# Antibody Fv variants against a bacterial DUF1330 domain-containing protein

Target, a bacterial DUF1330 domain-containing protein: MTAHVSVQIRIKDRAKLKEYASQAPATVAAHGGRFIVRGNVTEVLSGNADLDVVAMIEFPDAETARRWYNSAEYQALIPIREQGADMVFALVEMP

Starting Fv, numbered sequentially along each chain: VH: QVQLVQSGAEVKKPGSSVKVSCKASGGTFSSYQISWVRQAPGQGLEYLGWIRVYFGRAKYNEKFKGRVTITADKSTSTAYMELSSLRSEDTAVYYCARLIYYGGDDDYRAYWGQGTMVTVSS VL: DVVMTQSPLSLPVTLGQPASISCRSSQSLESGFIVAGYYWFQQRPGQSPRRLIYKASNRDSGVPDRFSGSGSGTDFTLKISRVEAEDVGVYYCMQYLSGEYTFGQGTKLEIK

Folding the sequences together gives this model.
């Protein structure tokens, strides 16, 4: 069953985010993940969310998504990620 | 229809500060992202920063770090940009605009204020 | 720092003829976590700027269909299929990246 990771991004530091973003997508790909949605937030229709970017990553299954997130190579990027942006990652499983 | 009306022209001495206002009407100001852009005489457009009004969260161009402050007052539907430690090269027309982030409205068009001339001279 | 480079900077055009303005970003890092948006603005003499094109190729409401935007990656183009007298002014491209706006230098369009 495919699983999805939603990512909600509020940017803090462009240089640090660039450093993270130069490395992080390769870790996603190494675990068979792919970005299926991504975009700049240009309009809030309701709820007044304070976000800059929203993305959705598709993985073969939830276990694979968890292995990617908890992998040594991804975890090593979290310190620079947190300097660059506030990100919320949510694992979404289809019924 | 959204309208952005800015405060009048100002003449300032080097080292002082200027605060430009931008009053919004015709929409849901509290949902806006108000951006500030300047244009020196004969020059191009230069971004200063923006504020997301509902959250009071501002972001600034690093070139102006420490000199620019952007605020908003929801009760008067007015955004403000303050530039401190003025220099002669800060002489420019200063614009407010609603460009990228403007939730809550049916009107998704971009709007610019009329501009405010700030002249810095001794 | 991102630099947006426009070409040409001065563009004299005969009425009724096409015009083309190029814009190139010095920094092209896009990933699933960084997303760039590209915009075109027109500033007529003595007026505030107005947005013509959002998200590289979409015309704003009220913009004539003789204006079109295209491009991807780091290279973007604004075209005017038939220049009219009212098109005189300065045209700016802009990148929105990681919460920052970066404008190009501007292209002054004039009628020969």
């Amino acid at each position: 069953m495919t699983a999805h990771v939603s990512v909600q991004i509020r940017i803090k530091d462009r240089a640090k985010l660039k450093e993270y973003a130069s490395q992080a997508p390769a870790t996603v790909a190494a675990h068979g993940g792919r970005f299926i949605v991504r975009g700049n937030v240009t309009e809030v229709l309701s709820g007044n969310a304070d976000l800059d970017v929203v993305a959705m990553i598709e993985f073969p299954d939830a276990e694979t998504a968890r292995r990617w997130y908890n992998s040594a190579e991804y975890q090593a990027l979290i310190p620079i990620r947190e300097q660059g942006a506030d990100m919320v990652f949510a694992l979404v499983e289809m019924p | 229809q959204v309208q952005l009306v800015q405060s009048g022209a100002e003449v300032k001495k080097p080292g002082s500060s200027v605060k430009v206002s931008c009053k919004a009407s015709g929409g849901t100001f509290s949902s806006y992202q108000i951006s500030w852009v300047r244009q020196a005489p004969g020059q191009g457009l230069e971004y200063l920063g923006w504020i997301r009004v509902y959250f009071g969260r501002a972001k600034y161009n690093e070139k102006f770090k420490g000199r620019v402050t952007i605020t908003a007052d929801k009760s008067t539907s007015t955004a403000y940009m303050e530039l401190s430690s003025l220099r002669s090269e800060d002489t420019a027309v200063y614009y407010c605009a609603r460009l990228i982030y403007y939730g809550g409205d049916d009107d998704y068009r971009a709007y610019w204020g009329q501009g405010t001339m700030v002249t810095v001279s001794s | 720092d991102v630099v947006m480079t426009q070409s040409p900077l001065s563009l004299p055009v005969t009425l009724g003829q096409p015009a083309s303005i190029s814009c190139r970003s010095s920094q092209s890092l896009e990933s699933g976590f960084i997303v760039a948006g590209y915009y075109w603005f027109q500033q007529r003499p003595g007026q505030s700027p107005r947005r013509l094109i959002y998200k590289a190729s979409n015309r704003d409401s009220g913009v004539p269909d003789r204006f079109s935007g295209s491009g991807s990656g780091t290279d973007f183009t604004l075209k005017i299929s038939r220049v009219e007298a009212e098109d005189v002014g300065v045209y700016y491209c802009m990148q929105y990246l990681s919460g920052e706006y970066t404008f190009g230098q501007g292209t002054k369009l004039e009628i020969k």

All structures and outcomes here are computed predictions, not measurements.

## Trial 1

Heavy-chain Tyr108Gln replaces a ring that grazes target Glu43. The variant ranks about level with the starting baseline and is not kept. Gln108 makes no steady contact, suggesting that the ring contributes little.

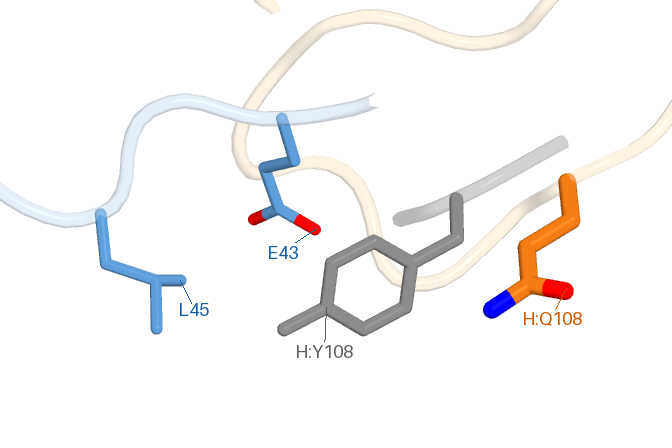
Heavy-chain Tyr108Gln near target Glu43 and Leu45, with the old side chain gray, the new one orange and target residues blue. The close-ups each come from a single predicted structure, whose polar contacts are dashed; some don't hold up in repeat predictions, and the text doesn't count them.

## Trial 2

Light-chain Ala36Arg alters a residue with no steady target contact. It ranks worse, and its pose is uncertain. A long, charged side chain may not fit here.

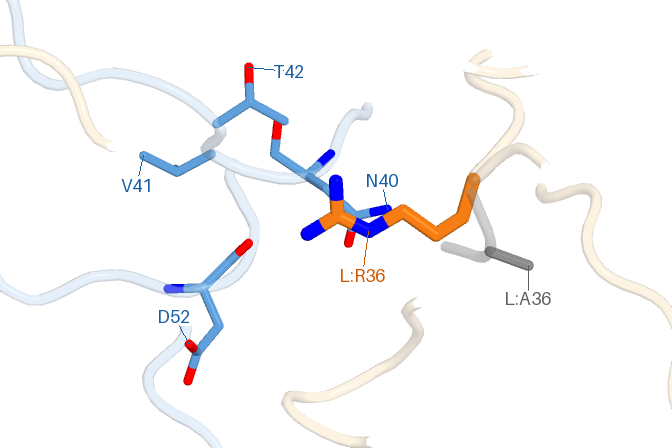
Light-chain Ala36Arg, overlaid on the baseline pose near target Asn40 and Asp52.

## Trial 3

Heavy-chain Arg57Phe + Tyr108Arg accompany light-chain Ser31Leu + Phe33Leu. Arg57 forms salt bridges with target Asp50 and Asp52, Tyr108 grazes target Glu43, and Ser31's backbone hydrogen-bonds to target Arg38. Phe33 occupies a hydrophobic target pocket that includes Tyr20, Phe35 and Phe89.

The combination ranks worse, with no reliable pose. Lost charge pairing or poorer pocket filling could be responsible.

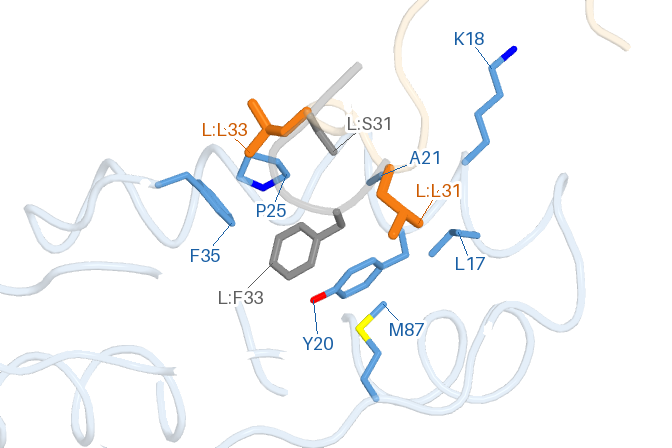
Light-chain Ser31Leu + Phe33Leu, overlaid on the baseline pose near target Tyr20, Ala21 and Phe35.

## Trial 4

Heavy-chain Gly103Val + light-chain Tyr96Arg change a glycine brushing target Glu43 and a ring resting against target Asn40. The pair ranks worse and cannot be placed confidently. Reduced loop flexibility or the exchange of a ring for a charge may matter.

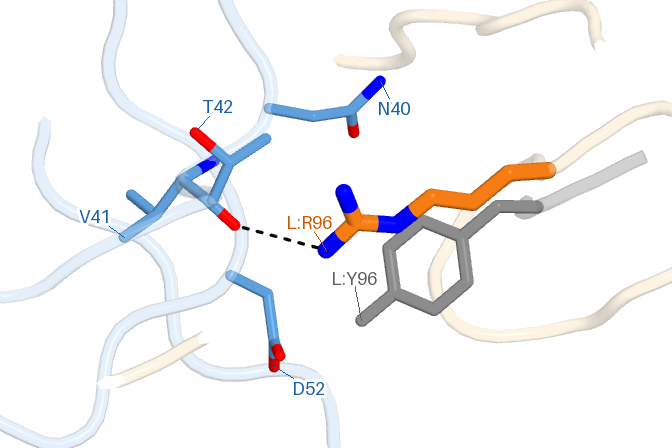
Light-chain Tyr96Arg near target Asn40 and Asp52.

## Trial 5

Light-chain Gly99Gln adds a side chain where glycine just reaches target Ile11. The ranking hardly moves, so glycine stays. Gln99 lies against target Ile11 and hydrogen-bonds to target Asp52, but light-chain Ile34 loses its backbone bond to target Arg38, possibly offsetting the gains.

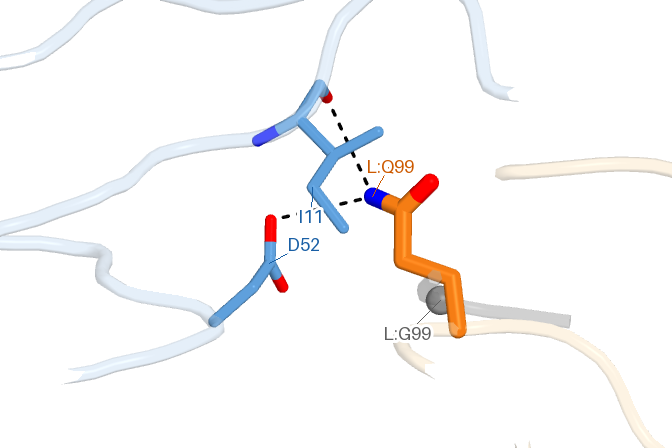
Light-chain Gly99Gln with target Ile11 and Asp52.

## Trial 6

Heavy-chain Tyr54Asn + Phe55Leu + Asp105Thr join light-chain Phe33His. Tyr54 and Phe55 together cover the target's Asn48–Asp50 loop, Asp105 grazes target Glu43, and Phe33 fills the pocket. The variant ranks far worse and has no dependable pose. Burying a polar histidine could be costly, though it is not tested separately.

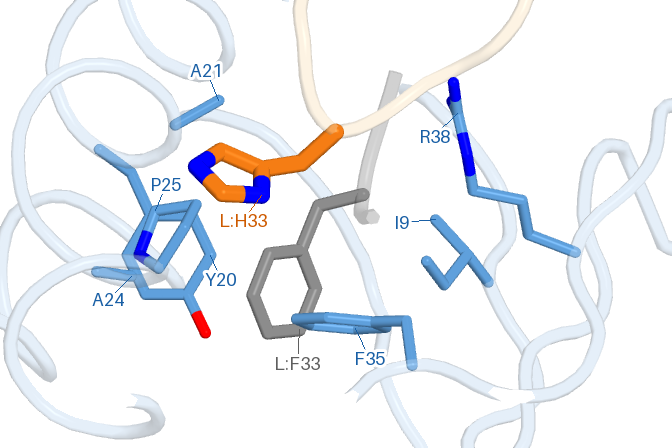
Light-chain Phe33His, overlaid on the baseline pose near target Ile9, Tyr20 and Phe35.

## Trial 7

Heavy-chain Tyr54Ala removes the ring lying against target Asn48. It ranks better and becomes the baseline. Ala54 has no steady target contact, so the contacts do not explain the gain.

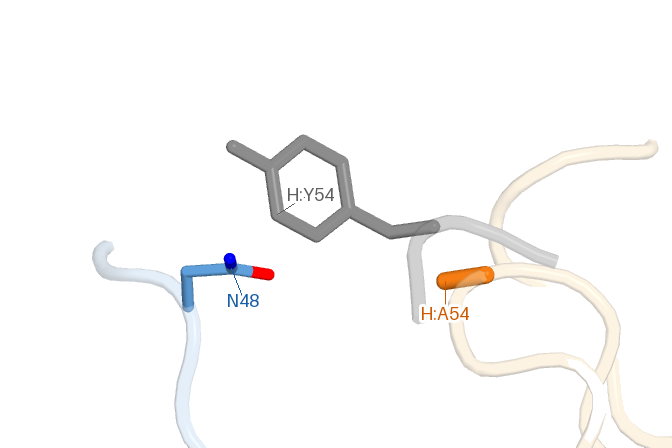
Heavy-chain Tyr54Ala beside target Asn48.

## Trial 8

The mutations are heavy-chain Arg57Tyr + Tyr108Ile and light-chain Tyr96Asn + Ser98Arg. Arg57 pairs with target Asp50 and Asp52, Tyr108 now hydrogen-bonds to target Glu43, and Tyr96 and Ser98 meet target Asn40 and Arg14, respectively.

This set ranks far worse, without a reliable pose. Losing salt bridges and placing a positive charge beside target Arg14 are both plausible causes.

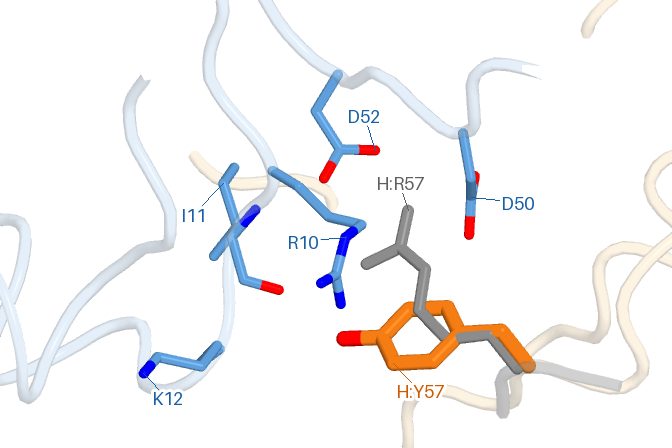
Heavy-chain Arg57Tyr, overlaid on the baseline pose near target Arg10, Asp50 and Asp52.

## Trial 9

Heavy-chain Tyr32Trp + Ala54Tyr come with light-chain Gly37Glu + Ser98Met. Neither heavy-chain residue has a steady contact, while Gly37 brushes target Asn40 and Ser98 rests against target Arg14. The result ranks better, and all four mutations enter the baseline.

Met98 stretches across target Arg14, Leu17 and Lys18, and Glu37 hydrogen-bonds to target Asn40. Trp32 makes no steady contact and the restored Tyr54 only grazes target Asn48. The new light-chain contacts may explain the gain, but no mutation is isolated.

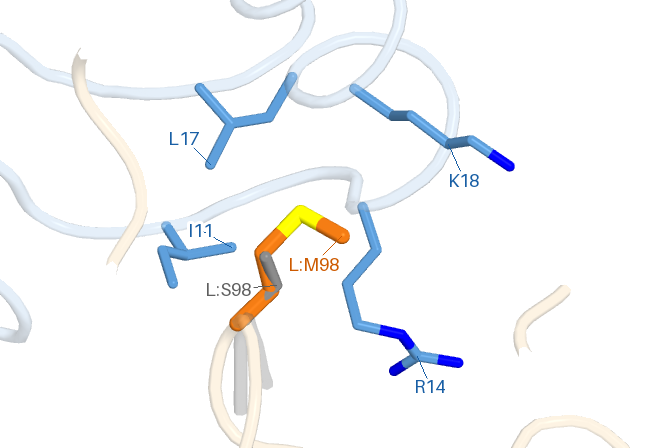
Light-chain Ser98Met with target Arg14, Leu17 and Lys18.

## Trial 10

Light-chain Tyr96Gln replaces a ring that now only skims target Asn40. It ranks worse. Gln96 skims the same residue, so the contacts leave the loss unexplained. The ring may help support the antibody's own loops.

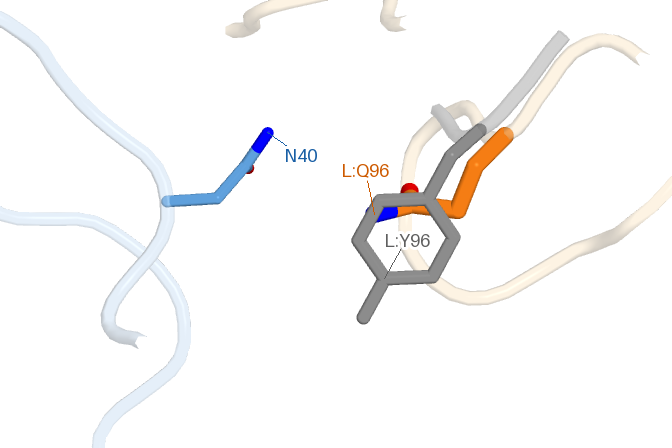
Light-chain Tyr96Gln beside target Asn40.

## Trial 11

Heavy-chain Arg52Lys + Gly103Ser + Asp105Gly accompany light-chain Met98Gln. Arg52 pairs with target Asp50 and Asp52, Gly103 shares a backbone hydrogen bond with target Thr42, Asp105 has no steady contact, and Met98 lies along the target's Arg14–Lys18 stretch. The ranking is about the same, and the baseline stands.

Lys52 keeps the bridge to target Asp52, Gln98 contacts only target Arg14, and Ser103 and Gly105 lack steady contacts. New hydrogen bonds from heavy-chain Ser31 to target Glu43 and Val44 may compensate.

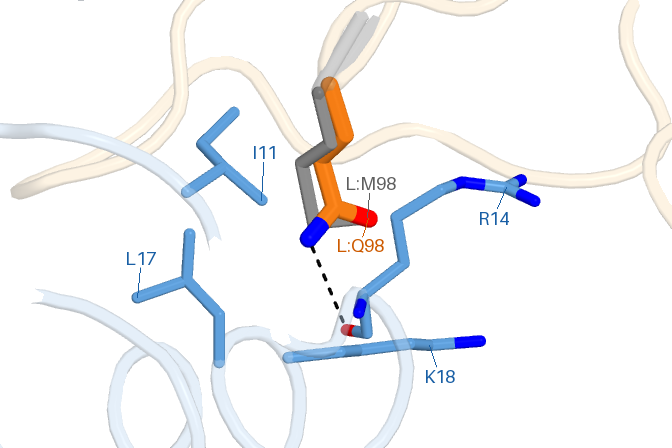
Light-chain Met98Gln with target Arg14, Leu17 and Lys18.

## Trial 12

Heavy-chain Tyr101Asn + light-chain Gly32Ile replace a ring against target Thr42 and a glycine lightly touching target Pro25, Phe35 and Arg38. Together they rank far worse.

Asn101 meets target Glu43 instead, Ile32's backbone bonds to target Arg38, and contacts shift in both antibody chains. Bulk beside light-chain Phe33 may disturb the fit, although either mutation could contribute.

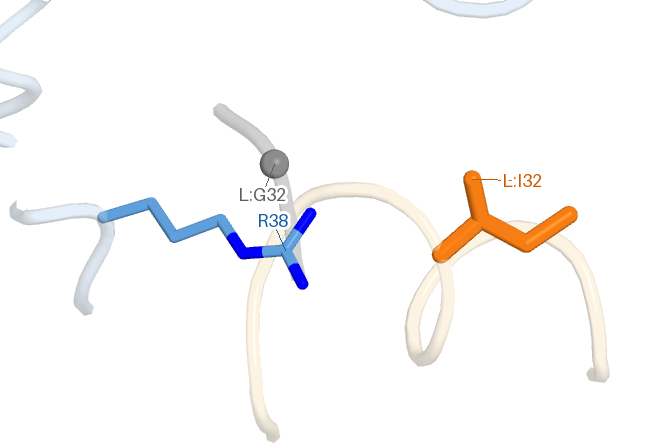
Light-chain Gly32Ile near target Arg38, with the baseline overlaid on the new pose.

## Trial 13

Heavy-chain Arg52Lys + Arg57Lys + Tyr102Val join light-chain Phe33Gly. Both arginines pair with target Asp50 and Asp52, Tyr102 covers target Val41 and Thr42, and Phe33 sits in the pocket. The variant ranks far worse, with an uncertain pose. An emptied pocket is a likely cause, since glycine has no side chain to fill it, but the other mutations may add to the loss.

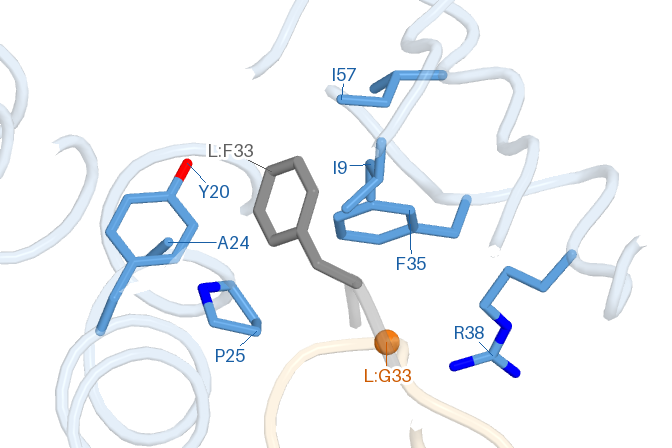
Light-chain Phe33Gly near target Ile9, Tyr20 and Phe35.

## Trial 14

Heavy-chain Arg52Tyr + Arg57Leu and light-chain Phe33Ile + Tyr96Phe alter both salt-bridging arginines, the pocket residue and the ring skimming target Asn40. The combination ranks far worse and cannot be placed reliably. Neutral residues cannot replace the salt bridges, and branched isoleucine may fit the pocket less well than a flat ring.

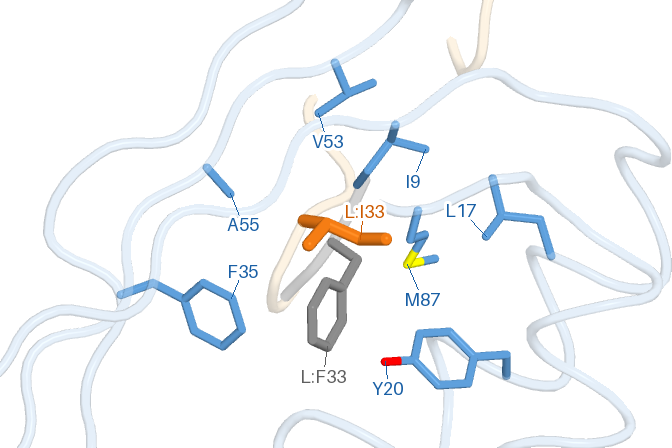
Light-chain Phe33Ile near target Ile9, Tyr20 and Phe35.

## Trial 15

Heavy-chain Arg57Lys alone changes an arginine that lies against target Arg10 and pairs with target Asp50 and Asp52. It ranks about level and is not carried forward. Lys57 retains the bridge to target Asp50, suggesting that positive charge matters more here than arginine's shape.

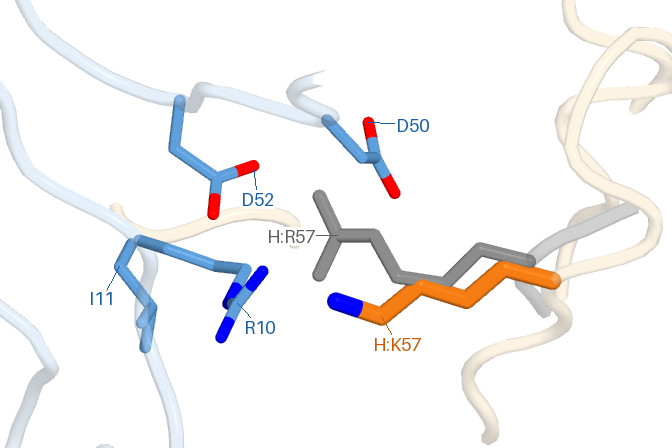
Heavy-chain Arg57Lys with target Arg10, Asp50 and Asp52.

## Trial 16

Heavy-chain Tyr101Gly + light-chain Leu29Glu replace the ring against target Thr42 and a leucine that now lacks steady contact. The pair ranks better and becomes the baseline.

Glu29 forms a salt bridge with target Lys18. Gly101 only grazes target Thr42, while heavy-chain Ser31 gains hydrogen bonds to target Glu43 and Val44. The benefit could come from the charge pair, the resettled heavy chain or both.

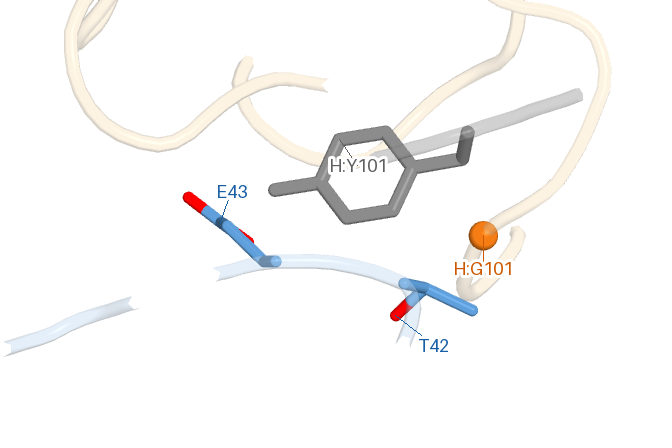
Heavy-chain Tyr101Gly near target Thr42 and Glu43.

## Trial 17

Light-chain Gly99Asp puts an acid where glycine brushes target Ile11. The ranking is essentially unchanged, and glycine is retained. Asp99 rests against target Ile11 and Asp52, where repulsion between the acids may cancel the added packing.

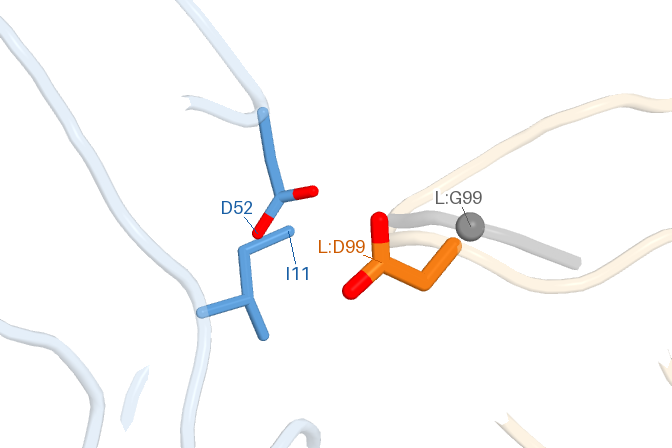
Light-chain Gly99Asp with target Ile11 and Asp52.

## Final design

The best design comes from trial 16 and ranks far better than the start, with a confidently predicted interface. It carries heavy-chain Tyr32Trp + Tyr101Gly and light-chain Leu29Glu + Gly37Glu + Ser98Met.

Final Fv: VH: QVQLVQSGAEVKKPGSSVKVSCKASGGTFSSWQISWVRQAPGQGLEYLGWIRVYFGRAKYNEKFKGRVTITADKSTSTAYMELSSLRSEDTAVYYCARLIGYGGDDDYRAYWGQGTMVTVSS VL: DVVMTQSPLSLPVTLGQPASISCRSSQSEESGFIVAEYYWFQQRPGQSPRRLIYKASNRDSGVPDRFSGSGSGTDFTLKISRVEAEDVGVYYCMQYLMGEYTFGQGTKLEIK

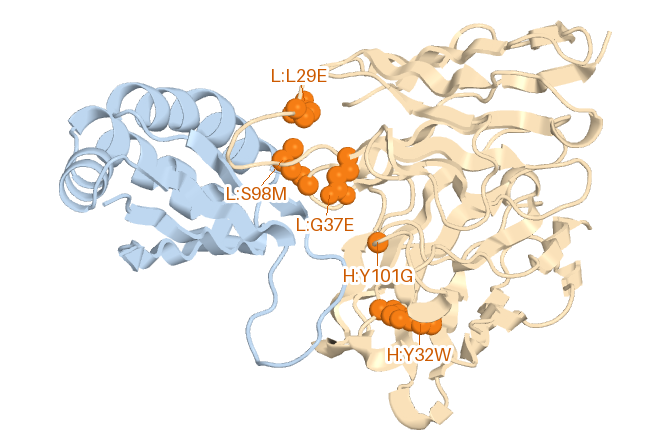
The final complex, with the target pale blue, the binder pale orange and side chains that differ from the start as orange spheres.

## What the target wants from a binder

The predictions favor phenylalanine at light-chain 33, in the pocket around target Tyr20, Phe35 and Phe89, with glycine beside it at 32. Every variant replacing either ranks worse or far worse, though always alongside other mutations.

They also favor positive charges at heavy-chain 52 and 57, facing target Asp50 and Asp52. Lysine appears tolerated at either position, whereas combinations that neutralize one or both lose ground. Heavy-chain Phe55 covers the adjoining target loop.

In the best model, light-chain Glu29, Glu30 and Glu100 pair with target Lys18, Arg38 and Arg14, respectively. Light-chain Met98 lays a long nonpolar side chain along the target helix, while light-chain Val35 and Glu37 hydrogen-bond to target Asn40.

Single mutations argue against arginine at light-chain 36 and glutamine in place of light-chain Tyr96. Extra contacts alone need not improve predicted binding: those added at light-chain 99 leave the ranking about where it was.